How does a helical protein grip a surface made mostly of loops? That is the problem at this site on the N-terminal domain-containing DsbD thiol:disulfide interchange protein from Sphingobacteriaceae. Its loops mix glycine and proline with greasy methionine and aromatic side chains, so a partner meets exposed polar backbone right beside hydrophobic surface.

The target sequence is: MKNLVTILALLFYVHTAKSQMYSPVKWSYVAKKIGNNEAMLYIKGVIEQGWHVFSVNQPNGGPLRTSFAFKPSKDYSLAGKVMEPQPIRQHDKTFKIDIFYFEEAVIFQQKIKLINTNTTVSGKIEYMACTDGMCTPPLDIQFSIPIK

The starting design, a 90-residue minibinder, is: SRLKRLIDEILDEDDVDEIRKIMREIVEAMKEKAEELRKKKGKSKEEEIYLQSIENLIELLEEYLNSDEPDDIEEIRRFKYYLDKAKNHL

Computed backbone of the complex, before any changes:
């Protein structure tokens, strides 16, 4: 049994496996209590010039839509779907699909019902960003949003 | 270039078995392009981002090709979208 060699190989793999993925979106978060045991989560993406990200309602058959996965908790529940502003629409002739996207900045919103008013909402954002000449792979951004 | 021709070919292909064959050729051609870019001195920011993009796309395609799961048409179409964008940079 080569446990030491296996452990060193695993440590070496972990050390060398992480190349930093370019992320053209800077994400930030704030929560606001809105009364009646409810809060609104604001999730802002500041998008690098020349890049765009896709609507949560982007149809299948093209680029990856932006999506939010919230970690289940006994301290809150989701109220409704993620809301987004009106995206830019452009028809893609090659893929015969409409592309719905954002440039510069976008603020997504999620209403929650609080069961415990002092909690943290955790989850991840999955998104793809493109320019006219390249796209990122699907990127995962983890978040934790404290509700005070 | 060979990569550009392979991408044009896969965009017009609908047969999943042929798509998988072309994907394997694309992976090999992208590995050659990535090696060229890794060795290049004085890469622009755009070239560095492009290198990361194709390296990640290689990884995604190899994972797909090595999977035992049934082919997923929506996943294939998403790969075609990535490849079409990468073609425009070439």
């Amino acid at each position: 049994m080569k446990n030491l060699v296996t452990i060193l190989a695993l440590l070496f793999y972990v050390h060398t496996a992480k190349s930093q993925m370019y992320s053209p979106v800077k994400w930030s978060y704030v929560a606001k209590k809105i009364g009646n045991n409810e809060a609104m989560l604001y999730i802002k993406g500041v998008i690098e010039q020349g890049w765009h990200v896709f609507s949560v309602n982007q149809p299948n058959g093209g680029p990856l839509r932006t999506s939010f996965a919230f970690k289940p908790s006994k301290d809150y529940s989701l109220a409704g779907k993620v809301m987004e502003p009106q995206p830019i629409r452009q028809h893609d002739k090659t893929f015969k699909i409409d592309i719905f996207y954002f440039e510069e900045a976008v603020i997504f919103q999620q209403k929650i019902k609080l069961i415990n008013t002092n909690t943290t909402v955790s989850g991840k954002i999955e998104y793809m960003a493109c320019t006219d000449g390249m796209c990122t792979p699907p990127l995962d951004i983890q978040f934790s949003i404290p509700i005070k | 270039s060979r990569l550009k021709r392979l991408i044009d070919e896969i965009l017009d292909e609908d047969d999943v078995d042929e798509i998988r064959k072309i994907m394997r050729e694309i992976v090999e051609a992208m590995k050659e392009k990535a090696e060229e870019l890794r060795k290049k001195k004085g890469k622009s920011k755009e070239e560095e981002i492009y290198l990361q993009s194709i390296e990640n796309l290689i990884e995604l395609l190899e994972e797909y090709l090595n999977s035992d799961e049934p082919d997923d048409i929506e996943e294939i179409r998403r790969f075609k979208y990535y490849l079409d964008k990468a073609k425009n940079h070439l």

All structures and outcomes here are computed predictions, untested by experiment. Each variant is built on the best design so far, called the template, and compared with it. Substitutions are always in the binder, which faces the target mainly with helices 3 and 4.

Is predicted binding lower or higher after A to K at position 86? Lower. In the template, this helix 4 alanine just grazes the target's G133. With lysine there is no reliable placement of the binder, so the new contacts are unknown. A long, charged side chain may not fit so near the target's backbone, and alanine stays.

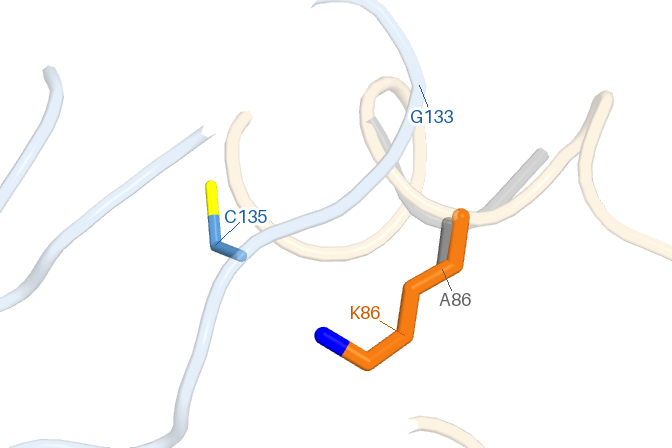
A to K at position 86 near target G133 and C135, with the old side chain gray, the new one orange and target residues blue. Each close-up shows one of several predicted models, with close polar atoms joined by dashes; a bond that most other predictions lack is treated as absent in the text.

Is I to L at position 49, together with L to N at position 60, beneficial, detrimental or neutral? Strongly detrimental, by prediction. On helix 3, I49 rests against the target's Y22, W51 and M134, while L60 brushes its P137 and P138. The variant has no dependable bound arrangement and is dropped. Leucine changes the branching at one position and asparagine adds polarity at the other, so either could be responsible.

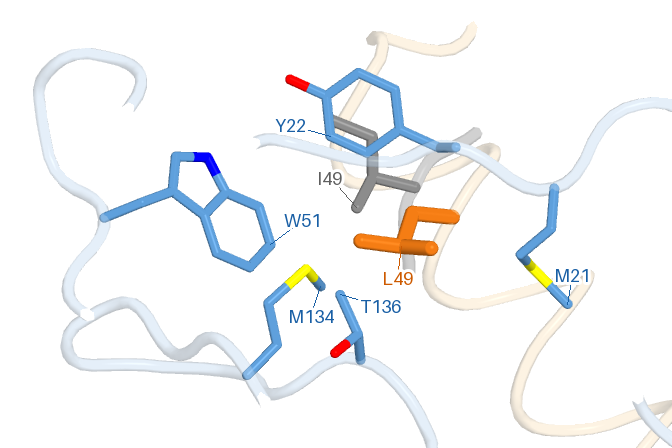
I to L at position 49, with target Y22, W51 and M134.

If the template acquires R to N at position 77 and H to N at position 89, which way does binding move? Sharply upward, the prediction says. Both sit on helix 4. Position 77 lies against the target's G61 before and after. H89 hardly reaches the target's G133, whereas N89 nestles against it and hydrogen bonds to its backbone. A compact amide suits a glycine loop, where no side chain shields the main chain.

Elsewhere, the binder's E74 moves its hydrogen bond from target N60 to the backbone of G61, and the binder's Y81 gains contact with target F54. Neither substitution can take sole credit, and both enter the template.

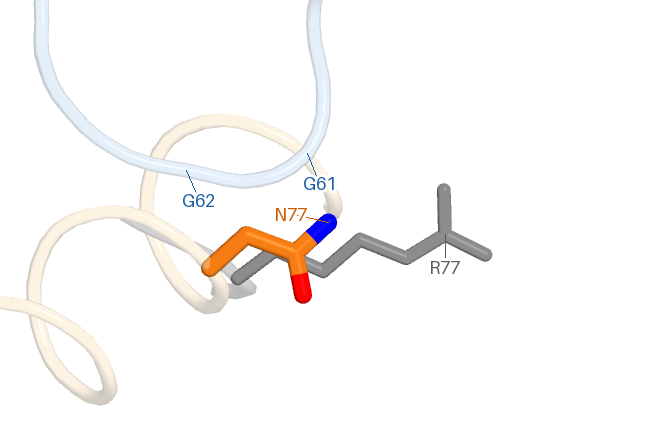
R to N at position 77, with target G61 and G62.

What is the expected outcome of E to D at position 74? Probably unchanged binding. Aspartate keeps the charge of this helix 4 residue and still touches the target's N60 but, being one carbon shorter, loses the hydrogen bond to the target's G61 backbone. That bond apparently adds little by itself. The template keeps glutamate.

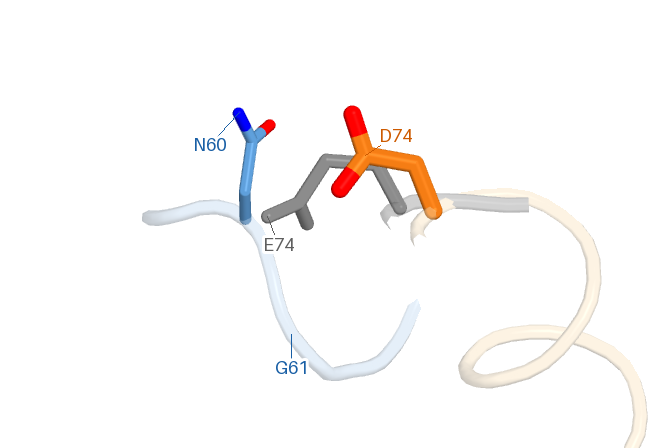
E to D at position 74, with target N60 and G61.

Does predicted binding rise or fall with Q to Y at position 52? It falls a long way. From helix 3, glutamine leans on the target's M21 and hydrogen bonds to the backbone of its Y22. Tyrosine keeps the first contact and loses the second. Its rigid ring probably cannot put a polar group where the amide sits, and Q52 is retained.

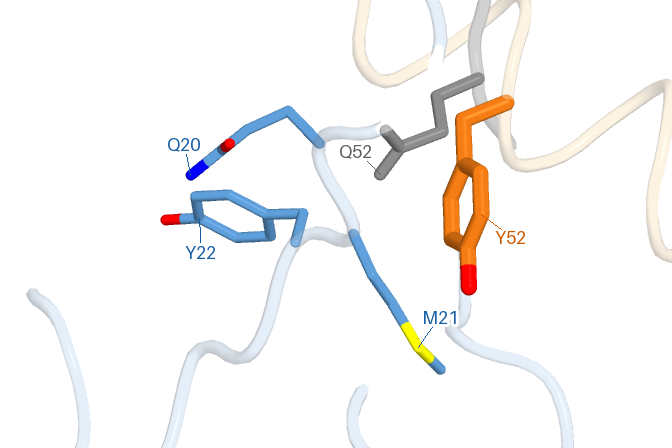
Q to Y at position 52, beside target Q20, M21 and Y22.

Does N to F at position 56 help, hurt or make no difference? It is predicted to hurt badly. This helix 3 asparagine sits against the target's P137, and phenylalanine reaches P138 as well. Aromatic rings often pair well with proline, but here the binder shifts. Its E74 trades the bond to target G61 for one to N60, its R78 leaves target L64, and its Y81 leaves target F54. The extra bulk seems to unseat helix 4, so N56 stays.

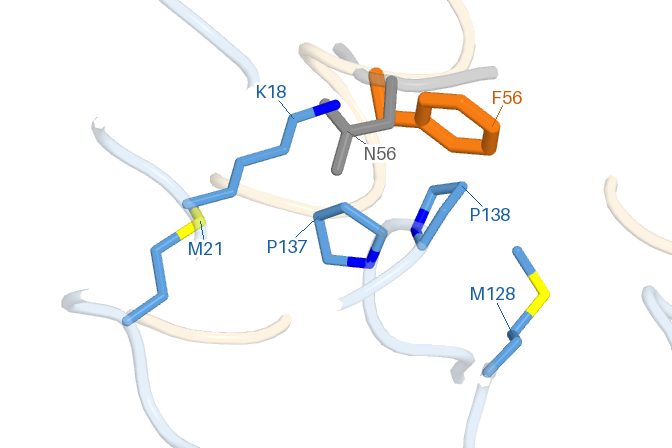
N to F at position 56, with target residues including M21, P137 and P138.

Where would binding go with E to N at position 74 and K to V at position 80? Steeply downward, as modelled. On helix 4, N74 still touches the target's N60 but lacks the bond to its G61 backbone, and V80 contacts target F95 as lysine does. The binder's N88 also loses a hydrogen bond to the target's D132 backbone. Since aspartate gives up the G61 bond harmlessly, suspicion falls on the lost charges or on valine, which is short and poorly suited to helices. Neither substitution is kept.

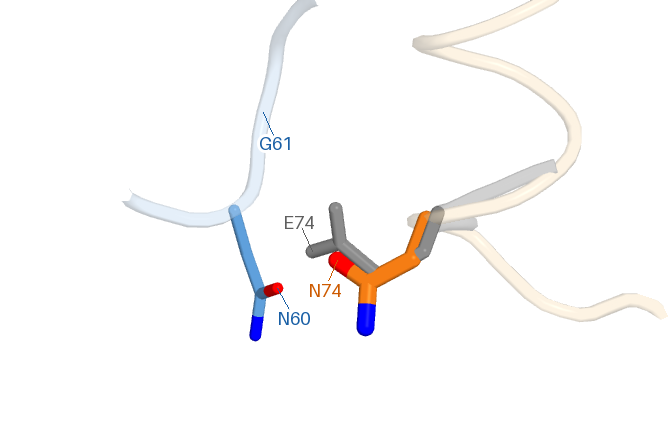
E to N at position 74, with target N60 and G61.

What should we expect from K to L at position 80 plus N to S at position 89? Much weaker predicted binding. Leucine still meets the target's F95, and serine preserves the hydrogen bond to its G133 backbone, though without asparagine's snug contact. The binder's K85 gains a salt bridge to target D92 but leaves target M134, and its N88 again loses the bond to target D132. The fit along this loop may be loosening, though the two effects cannot be separated. The template stands.

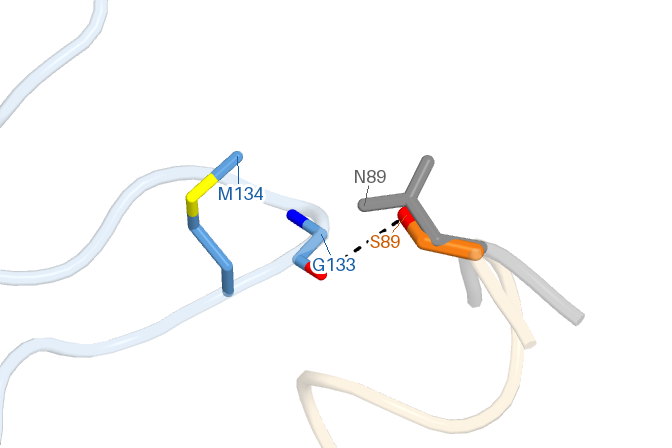
N to S at position 89, with target G133 and M134.

Is modelled binding stronger or weaker after N to M at position 56 and R to S at position 78? Far weaker. Methionine keeps the target's P137 and adds its F12. On helix 4, serine swaps arginine's contact with target L64 for hydrogen bonds to the backbone of G61 and G62. Meanwhile, the binder's E74 and Y82 lose their backbone bonds to target G61 and C135, respectively. The new contacts apparently fail to repay the lost ones, and the pair is set aside.

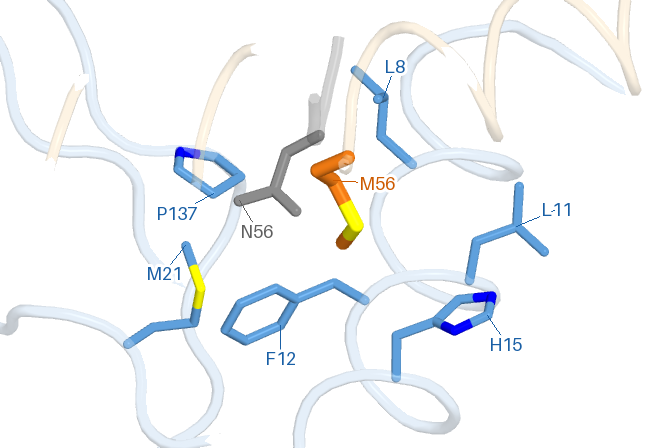
N to M at position 56, with target residues including F12, M21 and P137.

Is Y to F at position 50 a gain, a loss or neither? A predicted gain. Both rings lie against the target's M134 from helix 3, and they differ only by a hydroxyl. The contacts do not explain the improvement, since none appears and some are lost elsewhere, including the bond from binder N88 to target D132. A fully nonpolar ring may simply be a better neighbor for methionine. F50 joins the template.

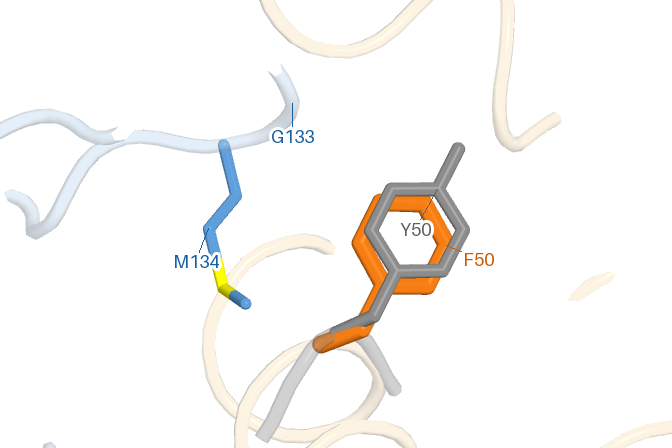
Y to F at position 50, with target G133 and M134.

Suppose the template takes F to L at position 50: which way does binding move? Downward, according to the prediction. Leucine only skims the target's M134. The binder's K85 loses that methionine too, and its Y82 loses the bond to the target's C135 backbone. Hydrophobicity alone seems insufficient without the ring's reach, so phenylalanine remains.

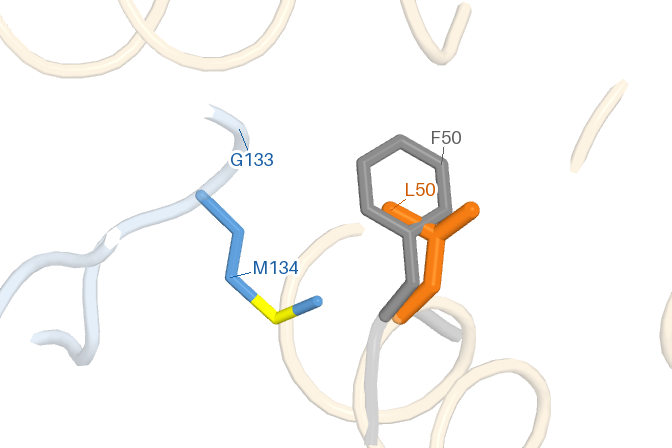
F to L at position 50, with target G133 and M134.

What is the likely result of N to L at position 56 with K to M at position 80? Diminished predicted binding. Leucine keeps the target's P137 and adds its M21, while methionine takes over lysine's contact with target F95. The contacts offer no clear cause. Both substitutions remove polar groups, which may be better suited to partly exposed positions, and neither is carried forward.

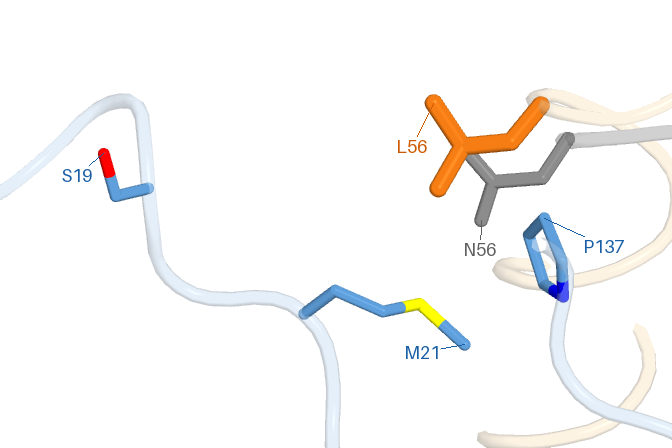
N to L at position 56, with target S19, M21 and P137.

Is computed binding lower or higher after K to M at position 45? Much lower. Either side chain rests on the target's Y22 from helix 3, but with methionine the binder's I49 loses touch with target W51. Charge may matter too: lysine forms a salt bridge with target E48 in the starting design, although not in the current template. K45 is kept.

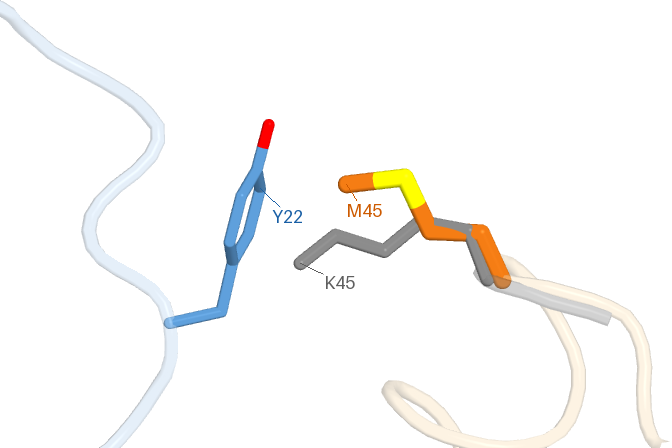
K to M at position 45, beside target Y22.

Is E to T at position 55 beneficial, detrimental or neutral? Neutral, by prediction. This helix 3 glutamate makes only glancing contact with the target's S19, and threonine makes no lasting contact at all. There seems to be little at stake on this fringe of the interface, and the template is unchanged.

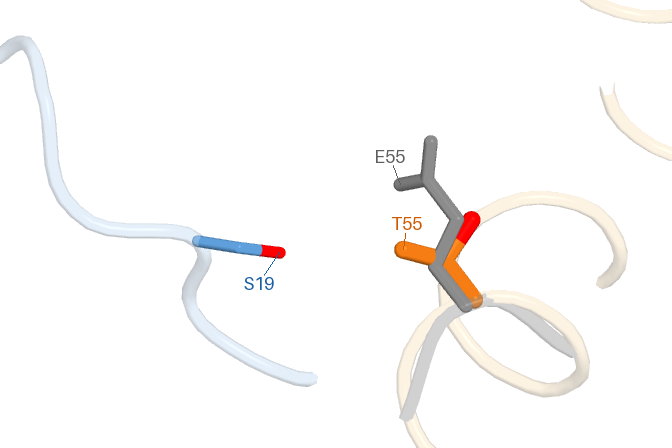
E to T at position 55, near target S19.

Which way would L to F at position 60 and Y to I at position 81 push binding? Far downward, as computed. In the template, L60 touches the target's P137, while Y81 extends from helix 4 among the target's G62, P63, F95, I99, C130 and C135. The variant cannot be placed with confidence and is discarded. Isoleucine is unlikely to span all those surfaces as tyrosine does, but crowding by the new phenylalanine could also contribute.

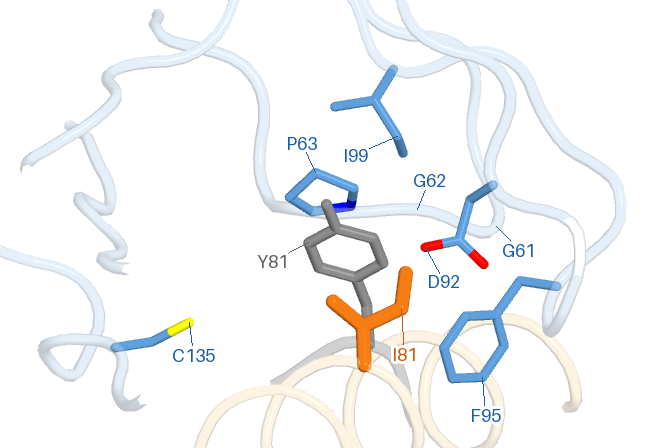
Y to I at position 81, among target residues including G62, P63, F95, I99 and C135.

What is the expected outcome of I to L at position 49 with Y to M at position 82? Probably improved binding. Leucine holds the target's Y22 and M134 but releases its W51. On helix 4, methionine gives up tyrosine's hydrogen bond to target C135 and its contacts with T136 and P137, settling against target M128 and C135. A flexible, nonpolar chain plausibly suits these sulfur-bearing neighbors.

The binder's K45 also regains its salt bridge with target E48, and its R78 reaches target M128. Both substitutions enter the template, with the credit unresolved. Since L49 is acceptable here, asparagine at position 60 becomes the likelier culprit in the earlier pairing, although the surrounding sequence differs.

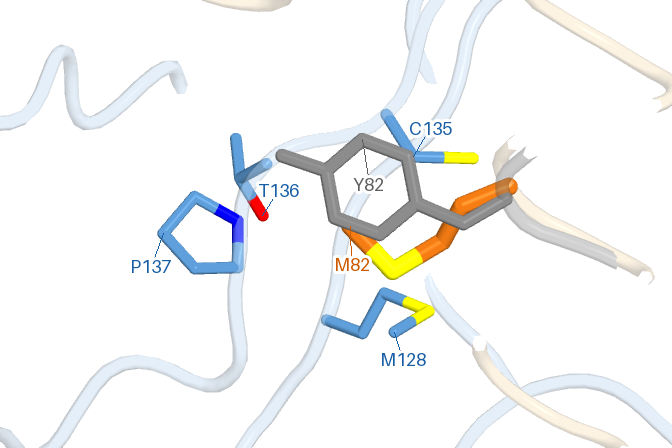
Y to M at position 82, with target M128, C135, T136 and P137.

Does predicted binding rise or fall after R to E at position 78 and K to Q at position 80? It falls sharply. In the template, R78 lies against the target's L64 and M128, and K80 against its F95. Neither replacement keeps a steady hold, the binder shifts, and its K45 and K85 lose their salt bridges to target E48 and D92. Arginine and lysine probably serve partly through their long hydrocarbon stems, though the move toward negative charge may matter too. Both stay in the template.

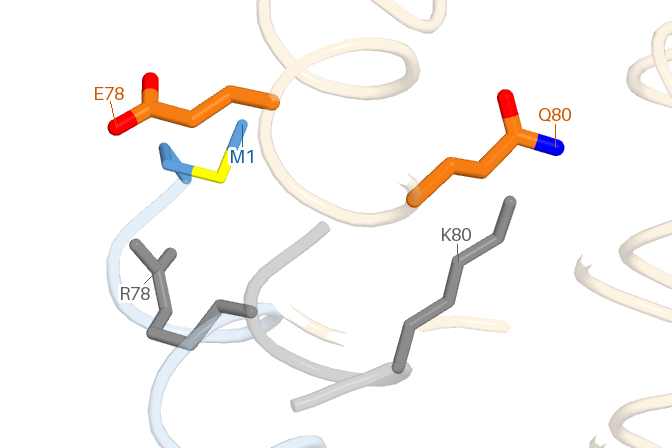
R to E at position 78 and K to Q at position 80, with the old binder laid onto the new pose and target M1 drawn.

The best design overall therefore carries L49, F50, N77, M82 and N89. It is predicted to bind far better than the start, with a confidently modelled interface.

Its sequence is: SRLKRLIDEILDEDDVDEIRKIMREIVEAMKEKAEELRKKKGKSKEEELFLQSIENLIELLEEYLNSDEPDDIEEINRFKYMLDKAKNNL

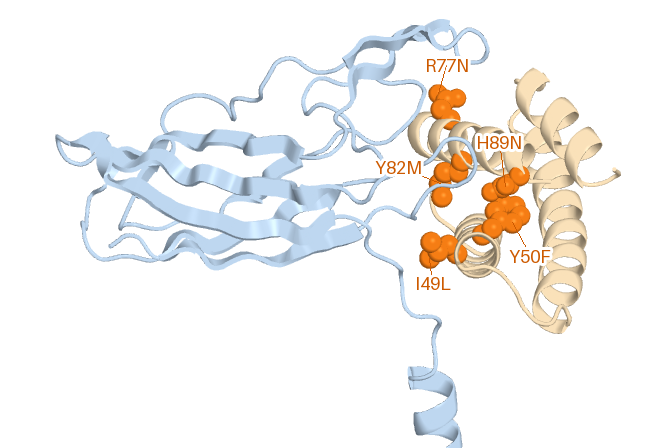
The final complex, with the target pale blue, the binder pale orange and side chains that differ from the start as orange spheres.

For this target, the predictions favor well-shaped hydrophobic contacts surrounded by polar side chains that reach loop backbone. The binder's Y81 bridges several target segments, its L49 and aromatic F50 cover target M134, and its M82 meets target M128 and C135. Amides at binder positions 52 and 89 bond to the backbone of target Y22 and G133. Long, positive side chains are favored at binder positions 45 and 85 for salt bridges, and at 78 and 80, where they lie against nonpolar surface.

The predictions argue against lysine at binder position 86, aromatic bulk at 52 or 56, leucine at 50 and methionine at 45. Other hydrophobic residues at 56, and replacements at 60, 78, 80 or 81, also fare poorly, though that evidence comes only from paired substitutions. Aspartate at 74 and threonine at 55 are tolerated. Extra contacts alone are no guide here, so judge each side chain by whether the rest of the interface stays seated around it.